The target is a DUF7149 domain-containing protein from Staphylococcus pseudintermedius.

Target sequence: MMSKEKLNTKAFQEIIAYYLNERLIYKNLEIKKVIITNGLSWFIIEAKEIEKYFFKNKNLIDLVTKFYNNQLSSNKTDFLYSEVIAPEIDKSIEKGITIAHFDLRHALKQGDKIEIKKII

Starting nanobody, numbered sequentially along its chain: QVQLQESGGGLVQAGGSLRLSCAASGRTFSILAVGWFRQAPGTEREFVAAIGWRSGRTYYADSVKGRFTISIDKAKNTVYLQMNSLKPEDTAVYYCAALSPDESSDEYFYWGQGTQVTVSS

The two are predicted to dock like this:
Amino acid sequence: MMSKEKLNTKAFQEIIAYYLNERLIYKNLEIKKVIITNGLSWFIIEAKEIEKYFFKNKNLIDLVTKFYNNQLSSNKTDFLYSEVIAPEIDKSIEKGITIAHFDLRHALKQGDKIEIKKII
Amino acid sequence: QVQLQESGGGLVQAGGSLRLSCAASGRTFSILAVGWFRQAPGTEREFVAAIGWRSGRTYYADSVKGRFTISIDKAKNTVYLQMNSLKPEDTAVYYCAALSPDESSDEYFYWGQGTQVTVSS
Repeated sequence: MMSKEKLNTKAFQEIIAYYLNERLIYKNLEIKKVIITNGLSWFIIEAKEIEKYFFKNKNLIDLVTKFYNNQLSSNKTDFLYSEVIAPEIDKSIEKGITIAHFDLRHALKQGDKIEIKKII
Repeated sequence: QVQLQESGGGLVQAGGSLRLSCAASGRTFSILAVGWFRQAPGTEREFVAAIGWRSGRTYYADSVKGRFTISIDKAKNTVYLQMNSLKPEDTAVYYCAALSPDESSDEYFYWGQGTQVTVSS
């Protein structure tokens, strides 16, 4: 699933789509962070990073808005994830989006919070 | 900004039981998970058990499965480690730690000071 070696996963795509839906459709400003976890491995992304790399991307927001208004040729969520969200995730990683990662089993060996500007 | 305080350690004979407590204070609403870890002299600190704060799902190292039980009392903001069938190799300082991201702090992971468990043969 999601790992430091493979960040652009369906889980990541889904949580970004969820955040954008809440922001665009429900005007929800209360989401402060998003979390992807299996209980032991935890990836945490602050809302300010999602705002910076996704919500402020006007082309992305136009496509997402059209998707939810049924103004695209596909209304399937797999299209949204793979054709709309996933490419922007790749760009955000290349541009240095901050993703905190903790593995509860292995955090002890490193003894610290991961500084991720360049690694994730 | 979470503070953790362990208690309940001590000396016990092999086969005996102890219950450790990890009391959390401060901004406890941000806690996502709590774990127990242990370290014997000359070794690396190792994972023992973890519990999801909201889900209650539990996770155990293979070496303690069936003997140790982690649980949570949210009303007291306290996580417990019930240790049964103790062995001399369980001798260590036991630490609790919390994963607790908070917008007001750069720290996401907080440690207690530890409590000594000694299991005599």

Every structure and binding effect here is computed; none has been measured.

## Step 1: L32F + Y59L + E107Y

In this model, L32F + Y59L + E107Y appears to leave the binder far worse at binding. Originally, its Leu32 rests against target Ile35 and Trp42, Tyr59 lies on target Gly39 and Leu40 while hydrogen-bonding to the Asn38 backbone, and Glu107 grazes target Lys113. The variant cannot be placed reliably, so we keep the starting design.

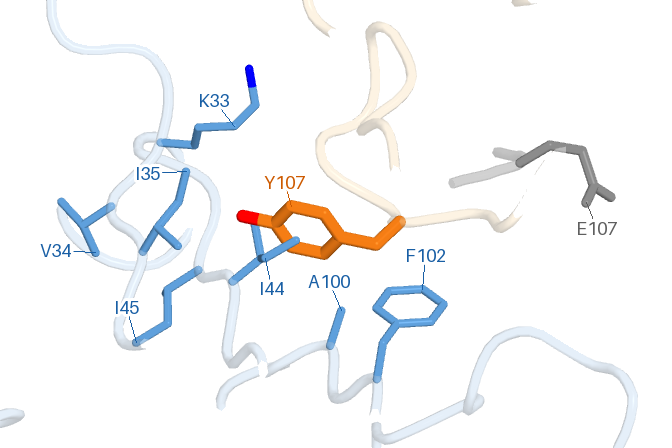
E107Y, laid onto the earlier pose near target Lys33, Ile44 and Phe102, with the old side chain gray, the new one orange and target residues blue. Each close-up shows one of several predicted models, with close polar atoms joined by dashes; the description keeps to bonds found in a majority of the models.

## Step 2: G52V + S100A + F109Y

Introducing G52V + S100A + F109Y raises the predicted affinity. In CDR2, glycine had no lasting contact, whereas Val52 reaches target Gly39 and Trp42. In CDR3, Tyr109 trades target Leu104 for Phe102 and Leu108, and position 100 still makes no steady contact.

Elsewhere, binder Ala33 moves from target Trp42 to Leu104, Phe37 gains target Arg105 and His106, and Tyr59 loses its hydrogen bond. Added hydrophobic packing plausibly explains the gain, though we cannot credit any single change. All three carry forward.

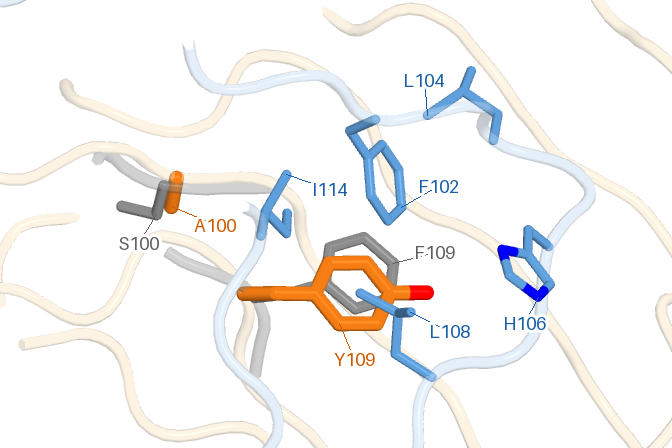
F109Y and S100A, with target Phe102, Leu104 and Leu108.

## Step 3: L32Y + L99V + D102Q

With L32Y + L99V + D102Q, the binder may well bind far less avidly, the model suggests. Both replaced leucines touched target Trp42, with Leu99 also meeting Phe102, while binder Asp102 only brushed target Lys33. Enlarging one leucine and shortening the other may spoil that fit, but no dependable pose emerges to tell us.

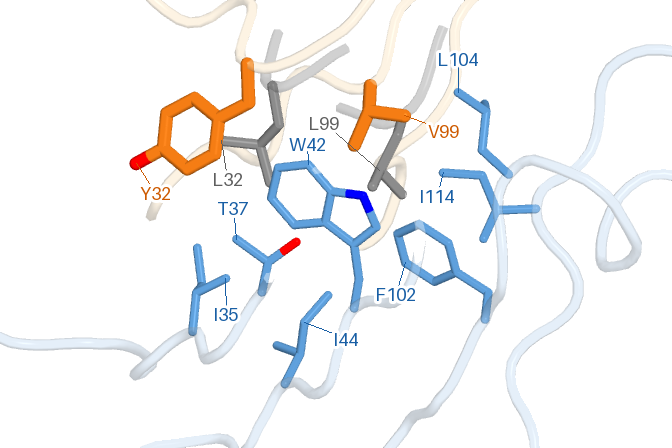
L99V and L32Y, with target Ile35, Trp42 and Phe102.

## Step 4: Y59L + L99E + Y109V

The Y59L + L99E + Y109V combination is predicted to hurt binding badly. The binder's arrangement is again uncertain. Glutamate brings a charge where Leu99 met target Trp42 and Phe102, which is probably costly, and both tyrosines give up rings that lay against the target.

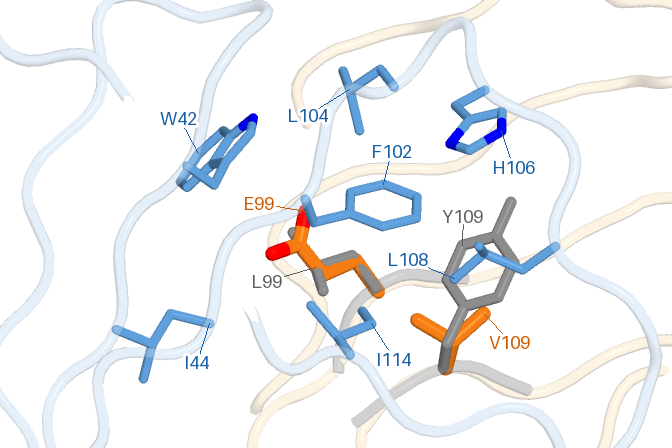
L99E and Y109V, laid onto the earlier pose beside target Trp42, Phe102 and Leu108.

## Step 5: P101V

One would expect the P101V variant to bind more tightly than the best design so far. This CDR3 proline touched target Lys33 and Ile44; valine keeps only Lys33, while binder Ala33 regains target Trp42. Perhaps removing proline's backbone constraint lets the binder settle better. We keep Val101.

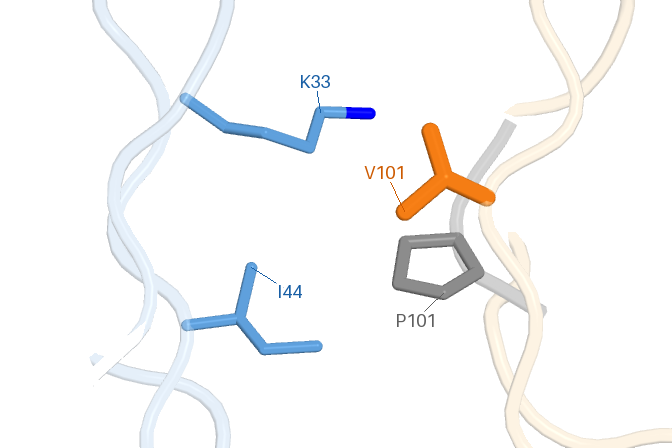
P101V, with target Lys33 and Ile44.

## Step 6: A33L + V52G + Y108F

In this model, A33L + V52G + Y108F appears to weaken binding severely. No trustworthy pose results. Leucine may crowd the spot where binder Ala33 met target Trp42 and Leu104, and glycine removes Val52's side chain. Binder Tyr108 lay against target Lys33, Ile44, Ala100 and Phe102; phenylalanine keeps the ring but lacks the hydroxyl for hydrogen bonding to target Glu46.

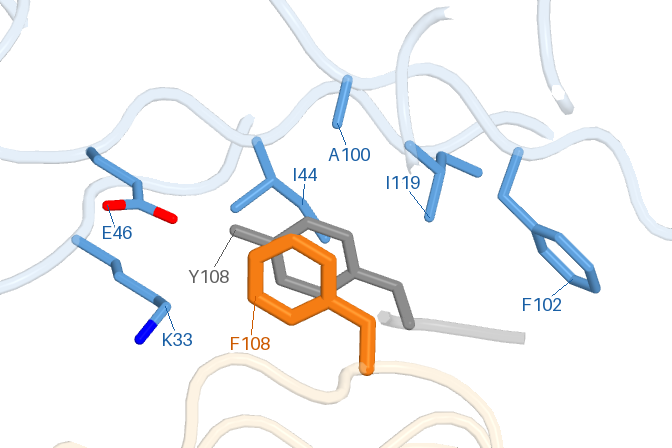
Y108F, with target Lys33, Ile44, Glu46 and Phe102.

## Step 7: Y59R + L99F + Y108A

Introducing Y59R + L99F + Y108A sharply lowers the predicted affinity. Arg59 keeps tyrosine's partners and hydrogen-bonds to the target's Asn38 backbone, and Phe99 still meets target Trp42 and Phe102. Ala108, however, loses all of tyrosine's contacts and merely skims target Ile114.

The binder shifts, and its Glu107 forms a salt bridge with target Lys33. The new polar contacts apparently cannot offset the losses.

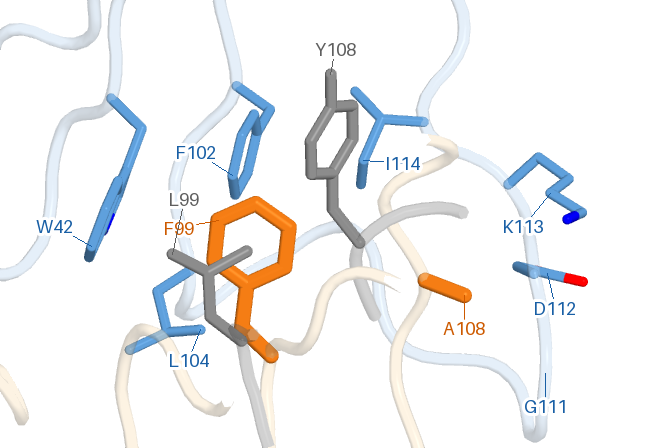
Y108A and L99F, with target Trp42, Phe102 and Ile114.

## Step 8: L99Y + E107T + Y109I

With L99Y + E107T + Y109I, the modelled binder may well bind much less avidly. Tyr99 holds target Phe102 but exchanges Trp42 for Leu104. Thr107 leaves target Gly111 for Ile44 and Phe102, and Ile109 abandons target Phe102 and Leu108 for Ile114. The whole binder moves, its Leu32 losing target Ile35 and its Ala33 losing Trp42, so the original hydrophobic fit seems disrupted.

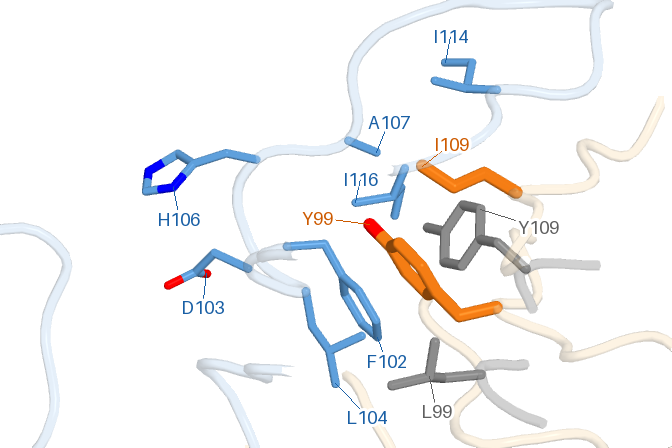
L99Y and Y109I, with target Phe102, Leu104 and Ile114.

## Step 9: R54S + V101I + S104D

The R54S + V101I + S104D combination helps predicted binding. Ile101 leans on target Lys33 as valine did, and binder positions 54 and 104 have no steady contact before or after. The contacts therefore do not explain the gain. A more negative binder might suit this lysine-bearing surface, but that is conjecture. All three changes carry forward.

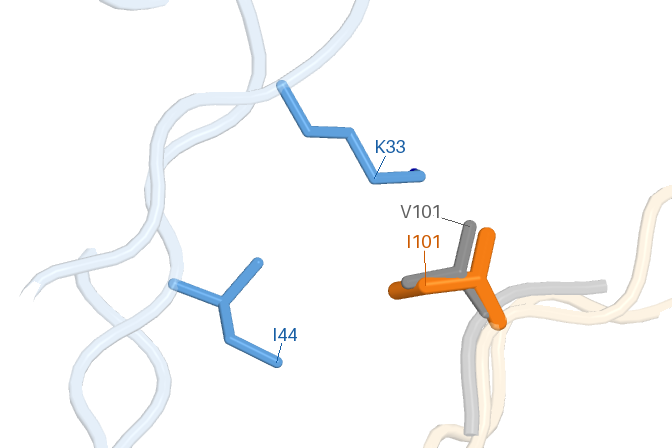
V101I, with target Lys33 and Ile44.

## Step 10: L32F + V52T + Y108M

One would expect the L32F + V52T + Y108M variant to bind far more weakly than the best design so far. Phe32 keeps leucine's partners, but the more polar Thr52 loses target Trp42. Binder Tyr108 by now hydrogen-bonds to target Lys33 as well as Glu46; methionine gives up that bonding and touches only target Ile44 and Ile116. These losses probably contribute.

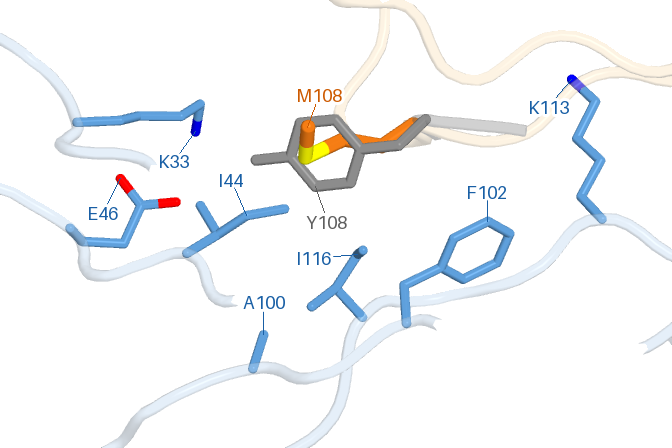
Y108M, with target Lys33, Ile44, Glu46 and Ile116.

## Step 11: L32I + E107T + Y108E

In this model, L32I + E107T + Y108E appears to leave a much poorer binder. Its position cannot be pinned down. Binder Glu107 scarcely reached target Gly111, so the other changes are likelier suspects: isoleucine branches differently against target Ile35 and Trp42, and Glu108 could be repelled by target Glu46.

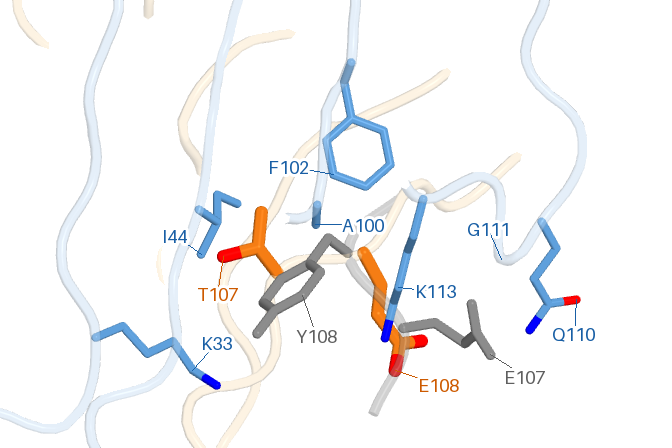
Y108E and E107T, laid onto the earlier pose near target Lys33, Ile44 and Gly111.

## Step 12: Y59L + I101L + Y108R

Introducing Y59L + I101L + Y108R greatly lowers the computed affinity. We get no credible pose. Arg108 could in principle pair with target Glu46, but it brings positive charge near target Lys33 and lacks tyrosine's aromatic ring. The effects of reshaping binder positions 59 and 101 cannot be separated from this.

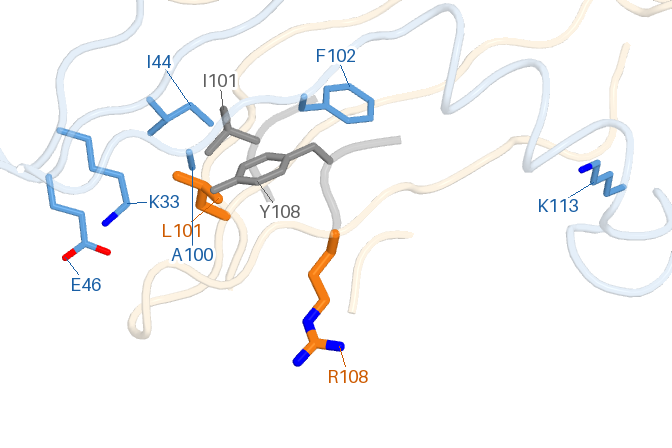
Y108R and I101L, with target Lys33, Ile44 and Glu46.

## Step 13: L32F

With L32F alone, the binder may well bind less avidly, according to the prediction. In CDR1, phenylalanine touches target Ile35 and Trp42 just as leucine did, so the contacts give no explanation. Leucine's shape may simply fit better. The drop is milder than in steps 1 and 10, suggesting that the accompanying changes there also cost something.

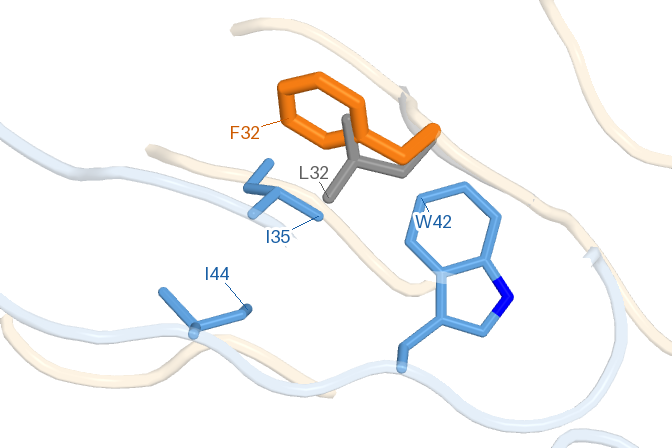
L32F, with target Ile35, Trp42 and Ile44.

## Step 14: V52I + R57K + Y108L

The V52I + R57K + Y108L combination hurts predicted binding. Ile52 preserves valine's contacts, and Lys57 gives up arginine's faint touch on target Asn38. Leu108 retains only target Ile44, without hydrogen bonding, and binder Ala33 loses target Trp42. The missing tyrosine is a plausible cause, though it is not isolated.

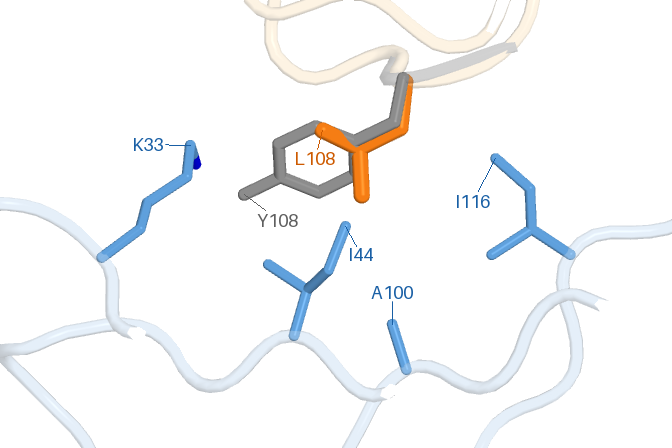
Y108L, with the old binder laid onto the new pose, near target Lys33, Ile44 and Ala100.

## Step 15: L32P + Y59N + Y108R

One would expect the L32P + Y59N + Y108R variant to bind much more weakly than the best design so far. No convincing arrangement appears. Proline may distort CDR1, asparagine offers less surface to target Gly39 and Leu40, and arginine again replaces the ring beside target Ile44 and Phe102.

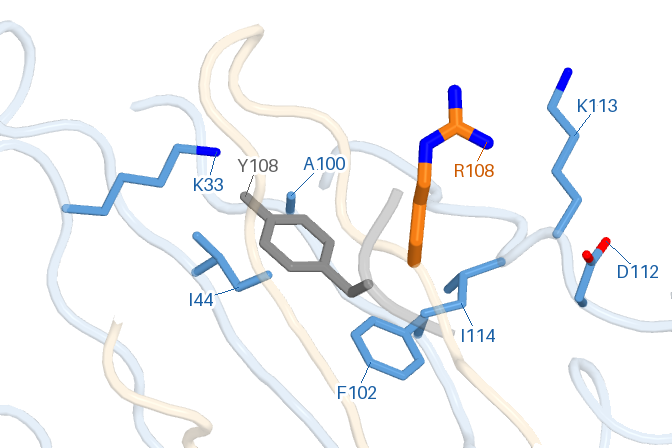
Y108R, with target Lys33, Ile44 and Phe102.

## Step 16: Y59D + L99F + Y108E

In this model, Y59D + L99F + Y108E appears to impair binding heavily. The pose is unresolved. Acidic side chains replace tyrosines that rested on largely nonpolar surface, while Phe99 adds bulk beside target Trp42. If negative charge helps at all, it seems to depend on placement.

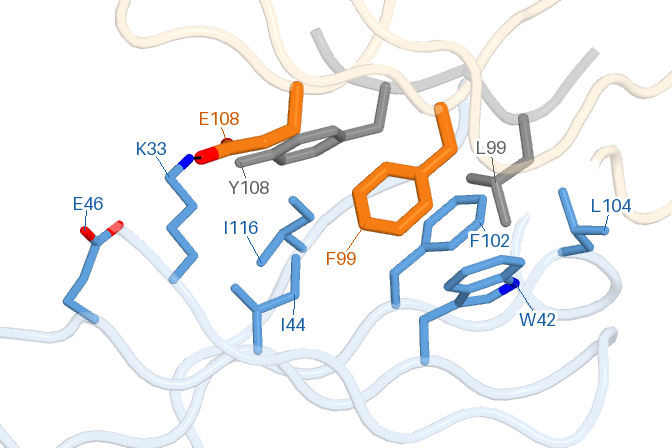
Y108E and L99F, with target Trp42, Glu46 and Phe102.

## What this target wants

The best design overall comes from step 9 and differs from the start by G52V + R54S + S100A + P101I + S104D + F109Y. It is predicted to bind far better, with moderate confidence in its interface.

Final sequence: QVQLQESGGGLVQAGGSLRLSCAASGRTFSILAVGWFRQAPGTEREFVAAIVWSSGRTYYADSVKGRFTISIDKAKNTVYLQMNSLKPEDTAVYYCAALAIDEDSDEYYYWGQGTQVTVSS

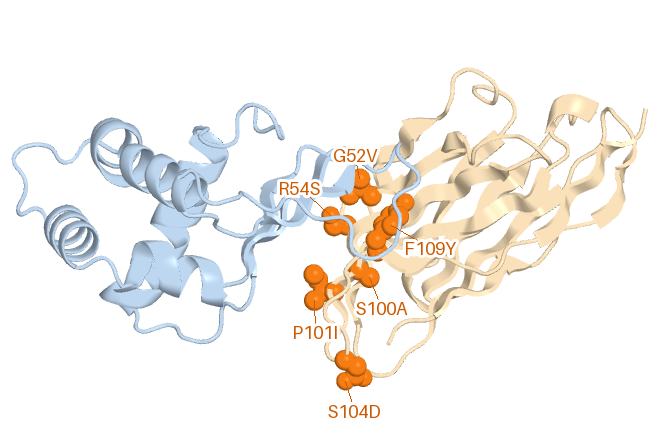
The final complex, with the target pale blue, the binder pale orange and side chains that differ from the start as orange spheres.

The predictions favor close-fitting nonpolar side chains around target Trp42: binder Leu32, Ala33, Val52 and Leu99. They favor tyrosine at binder position 108, whose ring covers target Ile44, Ala100 and Phe102 while it hydrogen-bonds to Lys33 and Glu46. Binder Tyr59 covers target Gly39 and Leu40, Tyr109 meets target Phe102 and Leu108, and position 101 does better with valine than proline, ending as isoleucine against target Lys33. The binder's framework contributes too, with Phe37, Phe47 and Trp111 lining the target loop from Leu104 to Leu108.

The modelled results argue against phenylalanine at binder position 32, replacing Leu99, or exchanging the interface tyrosines for small or charged residues. Only L32F and P101V were tested alone, so the other preferences are inferred from combined changes.